# A nanobody against a MafI family immunity protein

A tryptophan, the largest of the amino acids, sits on a helix at the chosen site of this MafI family immunity protein from Actinomycetes. The binder is a 118-residue nanobody with three variable loops, CDR1 to CDR3. All structures and binding changes here come from a computer model's assessment of predicted interfaces, and none is measured.

Target sequence: MSPEEYLGAVKAVAWEAADYLPAERLAEVHSLIDHGEPAEGLCSLAWAIVNEQVQVPAALINAIYEFTAEVIEDEFMPTDLRKFQLSDGGR

Starting nanobody: QVQLQESGGGLVQAGGSLRLSCAASGYTDSIDIMGWYRQAPGKEREFVAAISWDGSTYYADSVKGRFTISRDNAKNTVYLQMNSLKPEDTAVYYCAASLKDRVSLKYWGQGTQVTVSS

The two are predicted to dock like this:
């Protein structure tokens, strides 16, 4: 995946997340993405999901893991992110 | 500030193809990202595809390899080419866009119905 493709994917994940999280919680996510830290932005998004206790589609969580796996050490990621996967109709 | 108008929906047989268009008007110079969502009866609206101003694309897993999003920057129009359509693709398809200065705020079109018969 090229750096440009990676950045676009990260932006789209954050864009979808706006349907589930308040704008003030996404401000840090977008700031990190806009300032050259896209993986760190998705890490912040993972924590926002856990801290806000919002249910999100499984695909959103999968994308967060996919795009942070090679950059963010596991110890910086929330351990309980999967608990917030939508249980009804969410895929 | 931004108005979105979808077109191209309709009835198609499974295995067929359809092309959706979304024309943006109004305050279009600041658009950062455009995309498509869909909502089937009794289901939550779900992400389908997005394209950033730089041409980068992202797809939901359920449509990868079958759907292609593209953009005509001169016309402020995005397209969704839908191939190998399945009955589970039946939904109202909505165009969405966000501006660079407020990426969390989405403008929405009115939706266009896509019906895939088996």
């Amino acid at each position: 995946m090229s750096p440009e493709e990676y950045l676009g994917a990260v932006k789209a994940v954050a864009w979808e997340a706006a349907d589930y999280l308040p704008a003030e919680r996404l401000a840090e996510v977008h700031s990190l993405i806009d300032h050259g830290e896209p993986a760190e932005g998705l890490c912040s998004l993972a924590w926002a999901i856990v801290n806000e206790q919002v249910q999100v589609p499984a695909a959103l969580i999968n994308a967060i893991y996919e795009f942070t796996a090679e950059v963010i050490e596991d110890e910086f990621m929330p351990t309980d992110l999967r608990k917030f996967q939508l249980s009804d109709g969410g895929r | 500030q931004v108005q979105l108008q979808e077109s191209g929906g309709g009835l198609v047989q499974a295995g067929g193809s359809l092309r959706l268009s979304c024309a943006a008007s109004g305050y279009t110079d600041s658009i950062d990202i455009m995309g498509w969502y869909r909502q089937a009866p009794g289901k939550e609206r779900e992400f389908v595809a997005a394209i950033s101003w730089d041409g980068s694309t992202y797809y939901a897993d359920s449509v990868k390899g079958r759907f292609t999003i593209s953009r005509d920057n001169a016309k402020n129009t995005v397209y969704l080419q839908m191939n190998s359509l399945k009955p589970e693709d039946t939904a109202v398809y909505y165009c969405a866009a966000s501006l660079k200065d407020r990426v969390s705020l989405k403008y929405w079109g009115q939706g266009t119905q896509v019906t895939v018969s088996s």

Residues are numbered sequentially along each chain, without an antibody numbering scheme. Substitutions are always in the binder. Each mutant is built on, and compared with, the running best, initially the starting nanobody.

## CDR3 and the loops around target W15

Should a mutant with S56->R and S98->L be a priority to make?

Prediction: No, binding falls sharply. Originally, S56 in CDR2 hydrogen-bonds to the backbone of target E4 and rests against G8, while S98 in CDR3 packs and hydrogen-bonds with target W15. The model cannot place the mutant reliably. Either larger side chain may crowd its site.

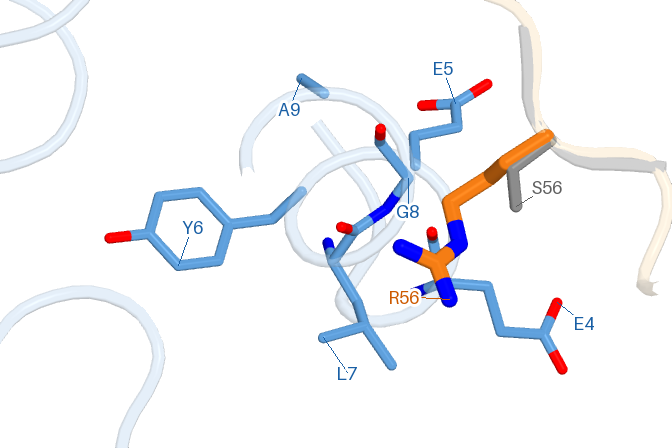
S56->R overlaid on the earlier pose near target E4 and G8, with the old side chain gray, the new one orange and target residues blue. Throughout, dashed lines are the polar contacts of just the one model drawn; only those that persist from model to model count as bonds in the text.

Is I33->V with K106->Q a gain or a loss for binding?

Prediction: Seemingly a large loss. I33 in CDR1 lies against target A12 and W15. K106 in CDR3 packs on target W15, hydrogen-bonds to its backbone and forms a salt bridge with D19. The mutant trims one side chain, neutralizes the other and has no dependable pose, so the cause stays unresolved.

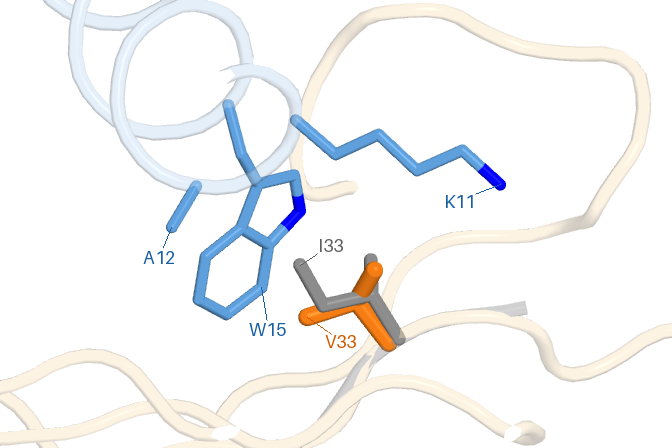
I33->V overlaid on the earlier pose near target K11, A12 and W15.

If the binder carried A97->M, would it bind more strongly?

Prediction: No, binding stays about the same. This CDR3 position only grazes target W15 with either residue, so the longer side chain appears to add nothing useful. Elsewhere, S56 loses its hydrogen bond to target E4.

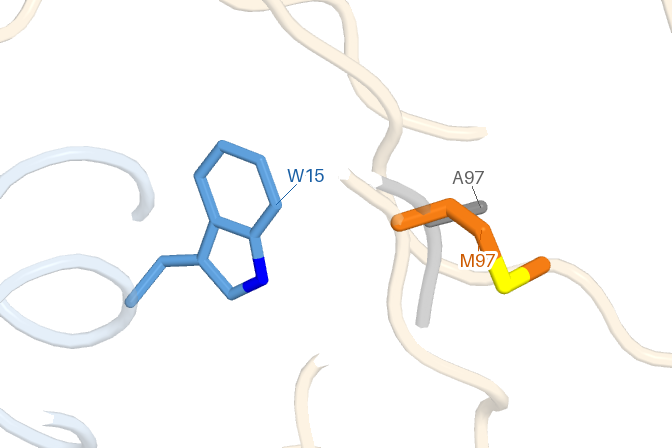
A97->M beside target W15.

Does G35->V with K106->I count as affinity-enhancing, affinity-reducing or neutral?

Prediction: Strongly affinity-reducing. G35 in CDR1 just brushes target W15, and a branched valine may not fit there. Isoleucine also cannot replace the K106 salt bridge to target D19. No convincing complex emerges, and either change could be responsible.

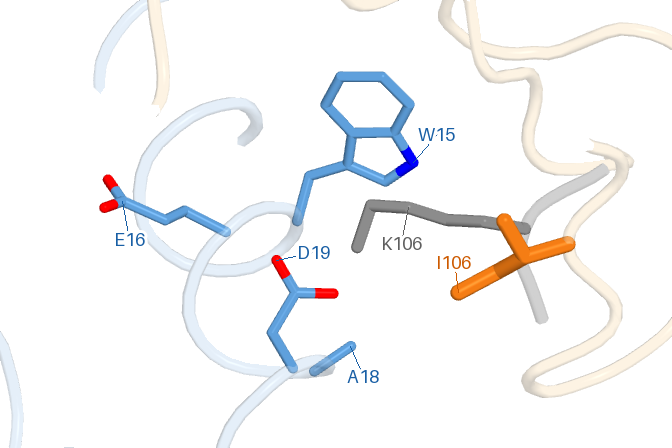
K106->I overlaid on the earlier pose near target W15 and D19.

Does L105->N enhance binding?

Prediction: No, binding is essentially unaltered. Neither residue holds a lasting target contact from this CDR3 position. Elsewhere, S52 meets target G8, Y58 hydrogen-bonds to target E16 and D61 reaches target A59, while S56 releases target E4. These shifts bring no net benefit.

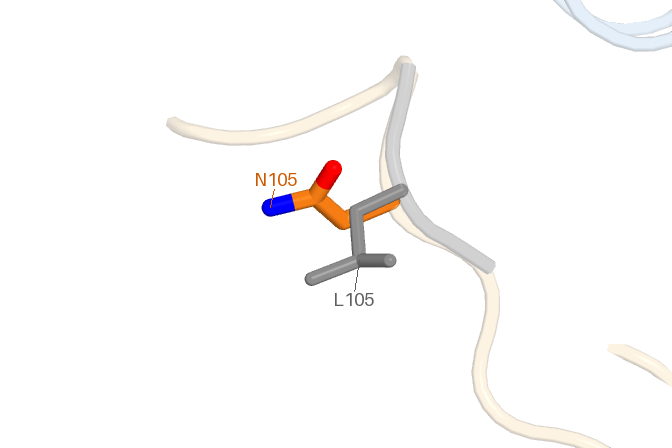
L105->N, with no target residue near enough to draw.

Does K106->Y deserve priority?

Prediction: No, binding drops steeply. The mutant has no reliable pose, and this time the substitution stands alone. The starting interface may depend on the lysine's bonds to target W15 and D19, or a rigid ring may fit badly where a flexible chain lay.

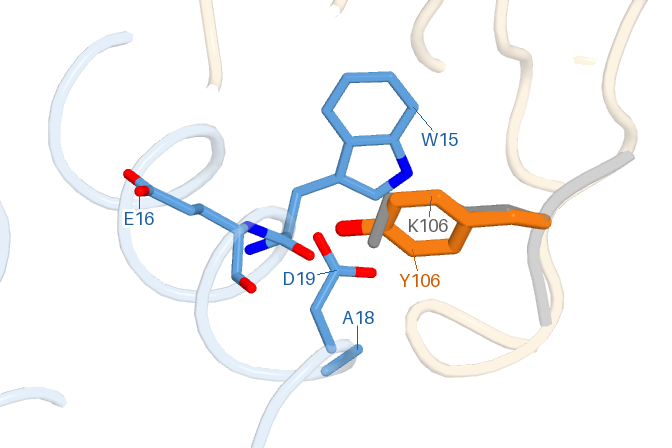
K106->Y overlaid on the earlier pose near target W15 and D19.

## CDR1 and the surface facing the tryptophan

Would D32->V be a gain or a loss?

Prediction: Seemingly a loss. D32 in CDR1 makes only glancing contact with target K11, yet the valine mutant cannot be placed with confidence. The contacts do not explain this, although an acid near a lysine could supply some attraction.

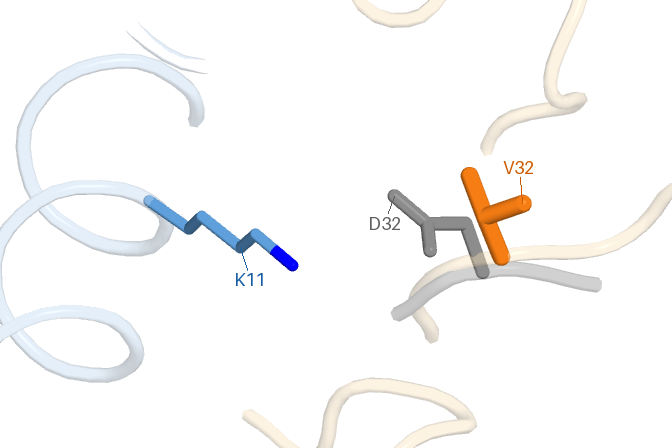
D32->V near target K11.

With A96->E and K106->F, would binding get stronger?

Prediction: No, it weakens greatly. A96 in CDR3 packs against target W15, where a glutamate could mean burying a charge. Phenylalanine meanwhile removes the K106 salt bridge to target D19. Both are plausible reasons why no clear pose forms.

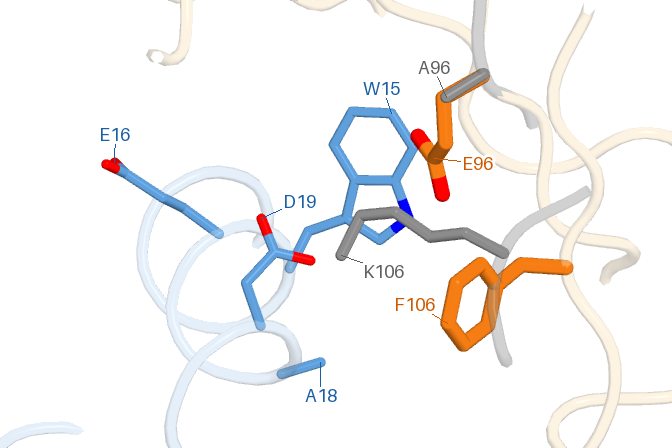
A96->E and K106->F overlaid on the earlier pose near target W15 and D19.

How should G35->S with S56->G be classified?

Prediction: Affinity-reducing. One substitution adds a side chain next to target W15, and the other removes the serine that bonds to the backbone of target E4. The pose becomes uncertain, and this pair alone cannot show which matters.

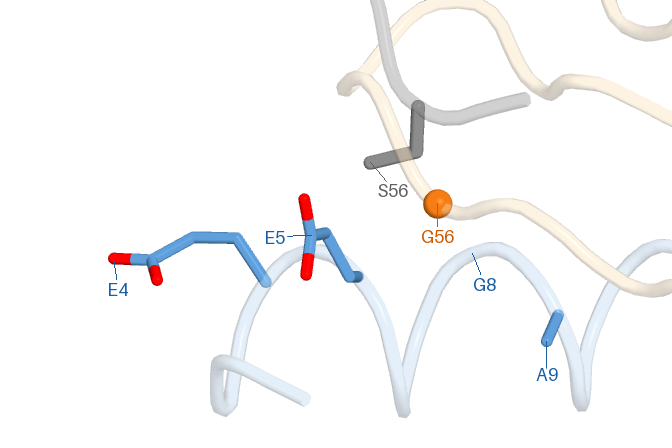
S56->G near target E4, E5, G8 and A9.

Do S98->E and V103->Y together enhance binding?

Prediction: No, they reduce it markedly. S98 sits against target W15 and V103 against target H30. Both CDR3 replacements are larger, and one brings a charge to the tryptophan. Crowding is a reasonable guess, but there is no trustworthy complex to check.

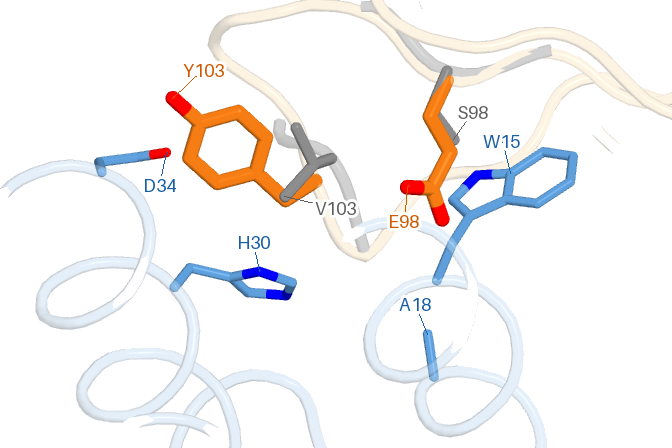
S98->E and V103->Y overlaid on the earlier pose near target W15, H30 and D34.

Is S52->G with A96->F worth prioritizing?

Prediction: No, binding falls a long way. S52 in CDR2 only skims target G8 and K11, whereas A96 directly contacts target W15. The model finds no settled pose. A phenyl ring might occupy space the tryptophan needs, though the glycine could also contribute.

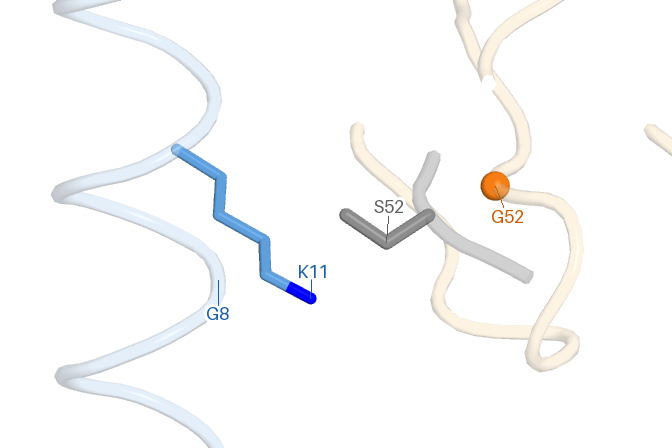
S52->G near target G8 and K11.

Do I33->V and G35->I amount to a gain or a loss?

Prediction: Seemingly a heavy loss. Both CDR1 positions border target W15, and the mutant has no credible docking. All three mutants that give position 35 a side chain fare worse, suggesting little room there, although each carries another substitution.

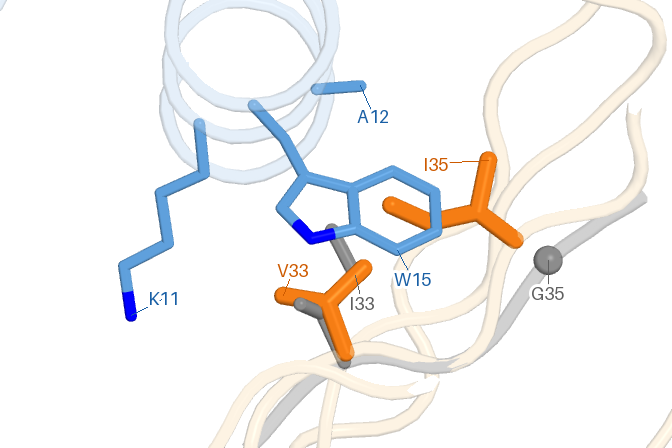
I33->V and G35->I overlaid on the earlier pose near target K11, A12 and W15.

## CDR2 and the target's first helix

If the binder carried I33->V and Y58->H, would its binding strengthen?

Prediction: Yes, it gets much stronger. Y58 in CDR2 packs on target A12, V13 and F67. Histidine keeps the first two, gives up F67, adds E16 and A59, and hydrogen-bonds to E16. V33 stays on target W15 and trades A12 for K11.

Nearby, D32 gains packing on target K11, and S52 meets target G8 and bonds to the A12 backbone, while S56 lets go of target E4. A smaller polar ring plausibly suits the glutamate's surroundings, but neither substitution is tested alone. Both carry forward in the new running best.

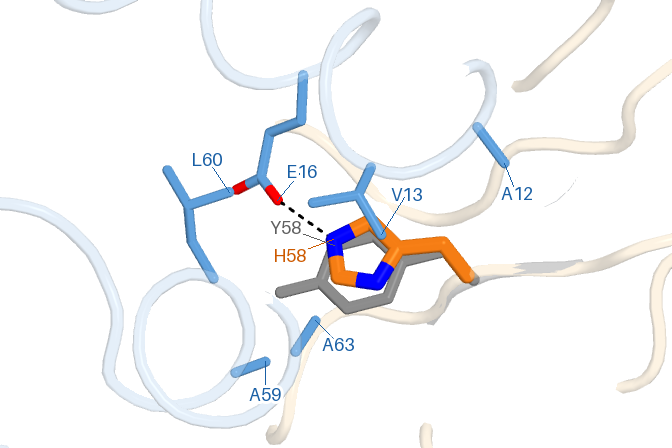
Y58->H near target A12, V13, E16 and A59, with the old binder overlaid on the new pose.

Is S56->G alone affinity-enhancing, affinity-reducing or neutral?

Prediction: Strongly affinity-enhancing. In the running best, S56 packs on target G8 and A9 and hydrogen-bonds to the E5 and A9 backbone. Glycine leaves only light contact with that helix. Target K11 exchanges its packing with binder D32 and V33 for packing with S52 and a salt bridge to D54, and S52 loses its bond to target A12.

Glycine may let the loop settle differently against the helix. Its earlier loss could reflect the accompanying G35->S or the different background. G56 joins the running best.

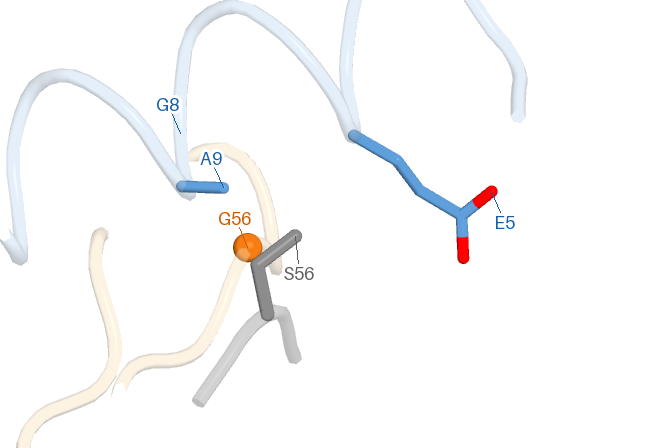
S56->G beside target E5, G8 and A9.

Does D54->G with K106->Q enhance binding?

Prediction: Yes, it enhances binding, even though two salt bridges disappear. G54 in CDR2 gives up target K11 and just grazes E5. Q106 has no persistent contact with target W15 or D19.

Framework Y37 switches from target D19 to a hydrogen bond with the W15 backbone, and the F47 backbone bonds to target D19 instead. V33 regains target K11, while S52 loses a bond to the G8 backbone. This rearrangement may compensate for the lost charges, though neither substitution can be credited alone. Both are kept in the running best.

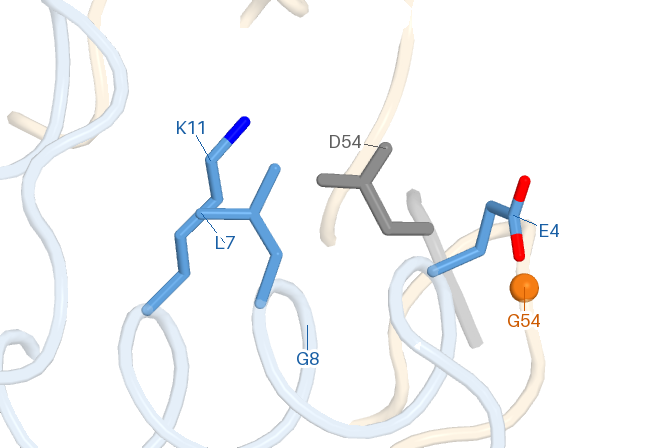
D54->G near target E4, G8 and K11.

## Alanines beside target W15

Should A97->R be given priority?

Prediction: No, binding declines sharply. A97 scarcely reaches target W15, yet arginine leaves no reliable pose. Methionine is tolerated here in the starting design, so charge or the changed background seems a likelier cause than length alone.

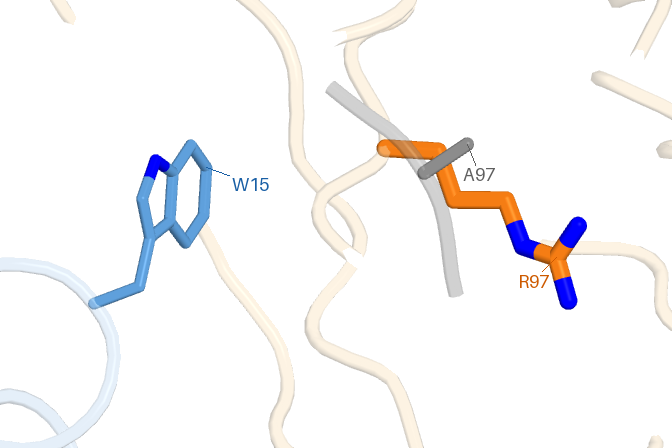
A97->R beside target W15.

Is A50->P a gain or a loss?

Prediction: Seemingly a large loss. A50 in CDR2 packs on target A12 and W15, and the mutant cannot be docked convincingly. Proline lacks a backbone NH and restricts the chain, which may distort the strand supporting these contacts.

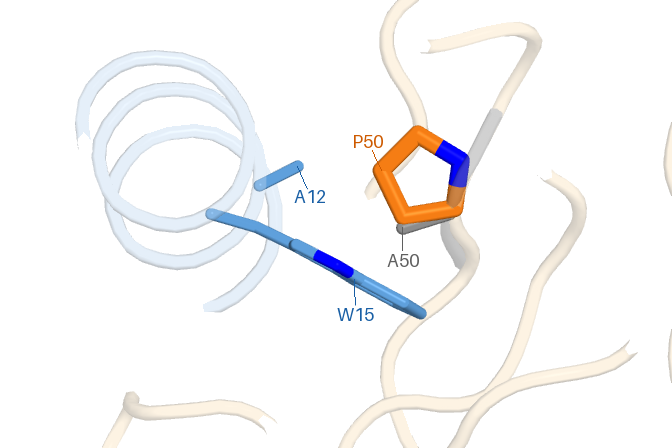
A50->P beside target A12 and W15.

## What this target wants

The best design carries I33->V, D54->G, S56->G, Y58->H and K106->Q. It has a confidently modelled interface and is predicted to bind far better than the start.

Final nanobody: QVQLQESGGGLVQAGGSLRLSCAASGYTDSIDVMGWYRQAPGKEREFVAAISWGGGTHYADSVKGRFTISRDNAKNTVYLQMNSLKPEDTAVYYCAASLKDRVSLQYWGQGTQVTVSS

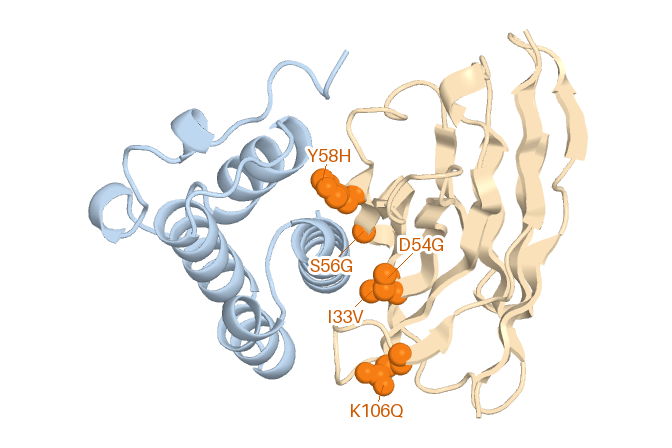
The whole final complex, with the target pale blue, the binder pale orange and side chains that differ from the start as orange spheres.

The predictions favor enclosing target W15 with compact side chains at binder V33, A50, A96 and S98, backed by aromatic Y37 and F47 and by L105. Around this core, they favor a polar ring at 58, where histidine bonds to target E16, and an acid at 32 paired with target K11. Binder V103 reaches target H30, I33 and D34, while D61 holds the backbone of target A58 and A59.

Facing the target's first helix, the predictions favor glycine at binder 56, and accept glycine at 54 together with glutamine at 106. The lysine at 106 is dispensable in that setting, although every mutant replacing it in the starting design fares much worse.

They disfavor proline at 50, arginine at 97 and valine at 32. On the weaker evidence of paired substitutions, they also argue against any side chain at 35 and against bulk or charge at 96 and 98, where the tryptophan appears to need room.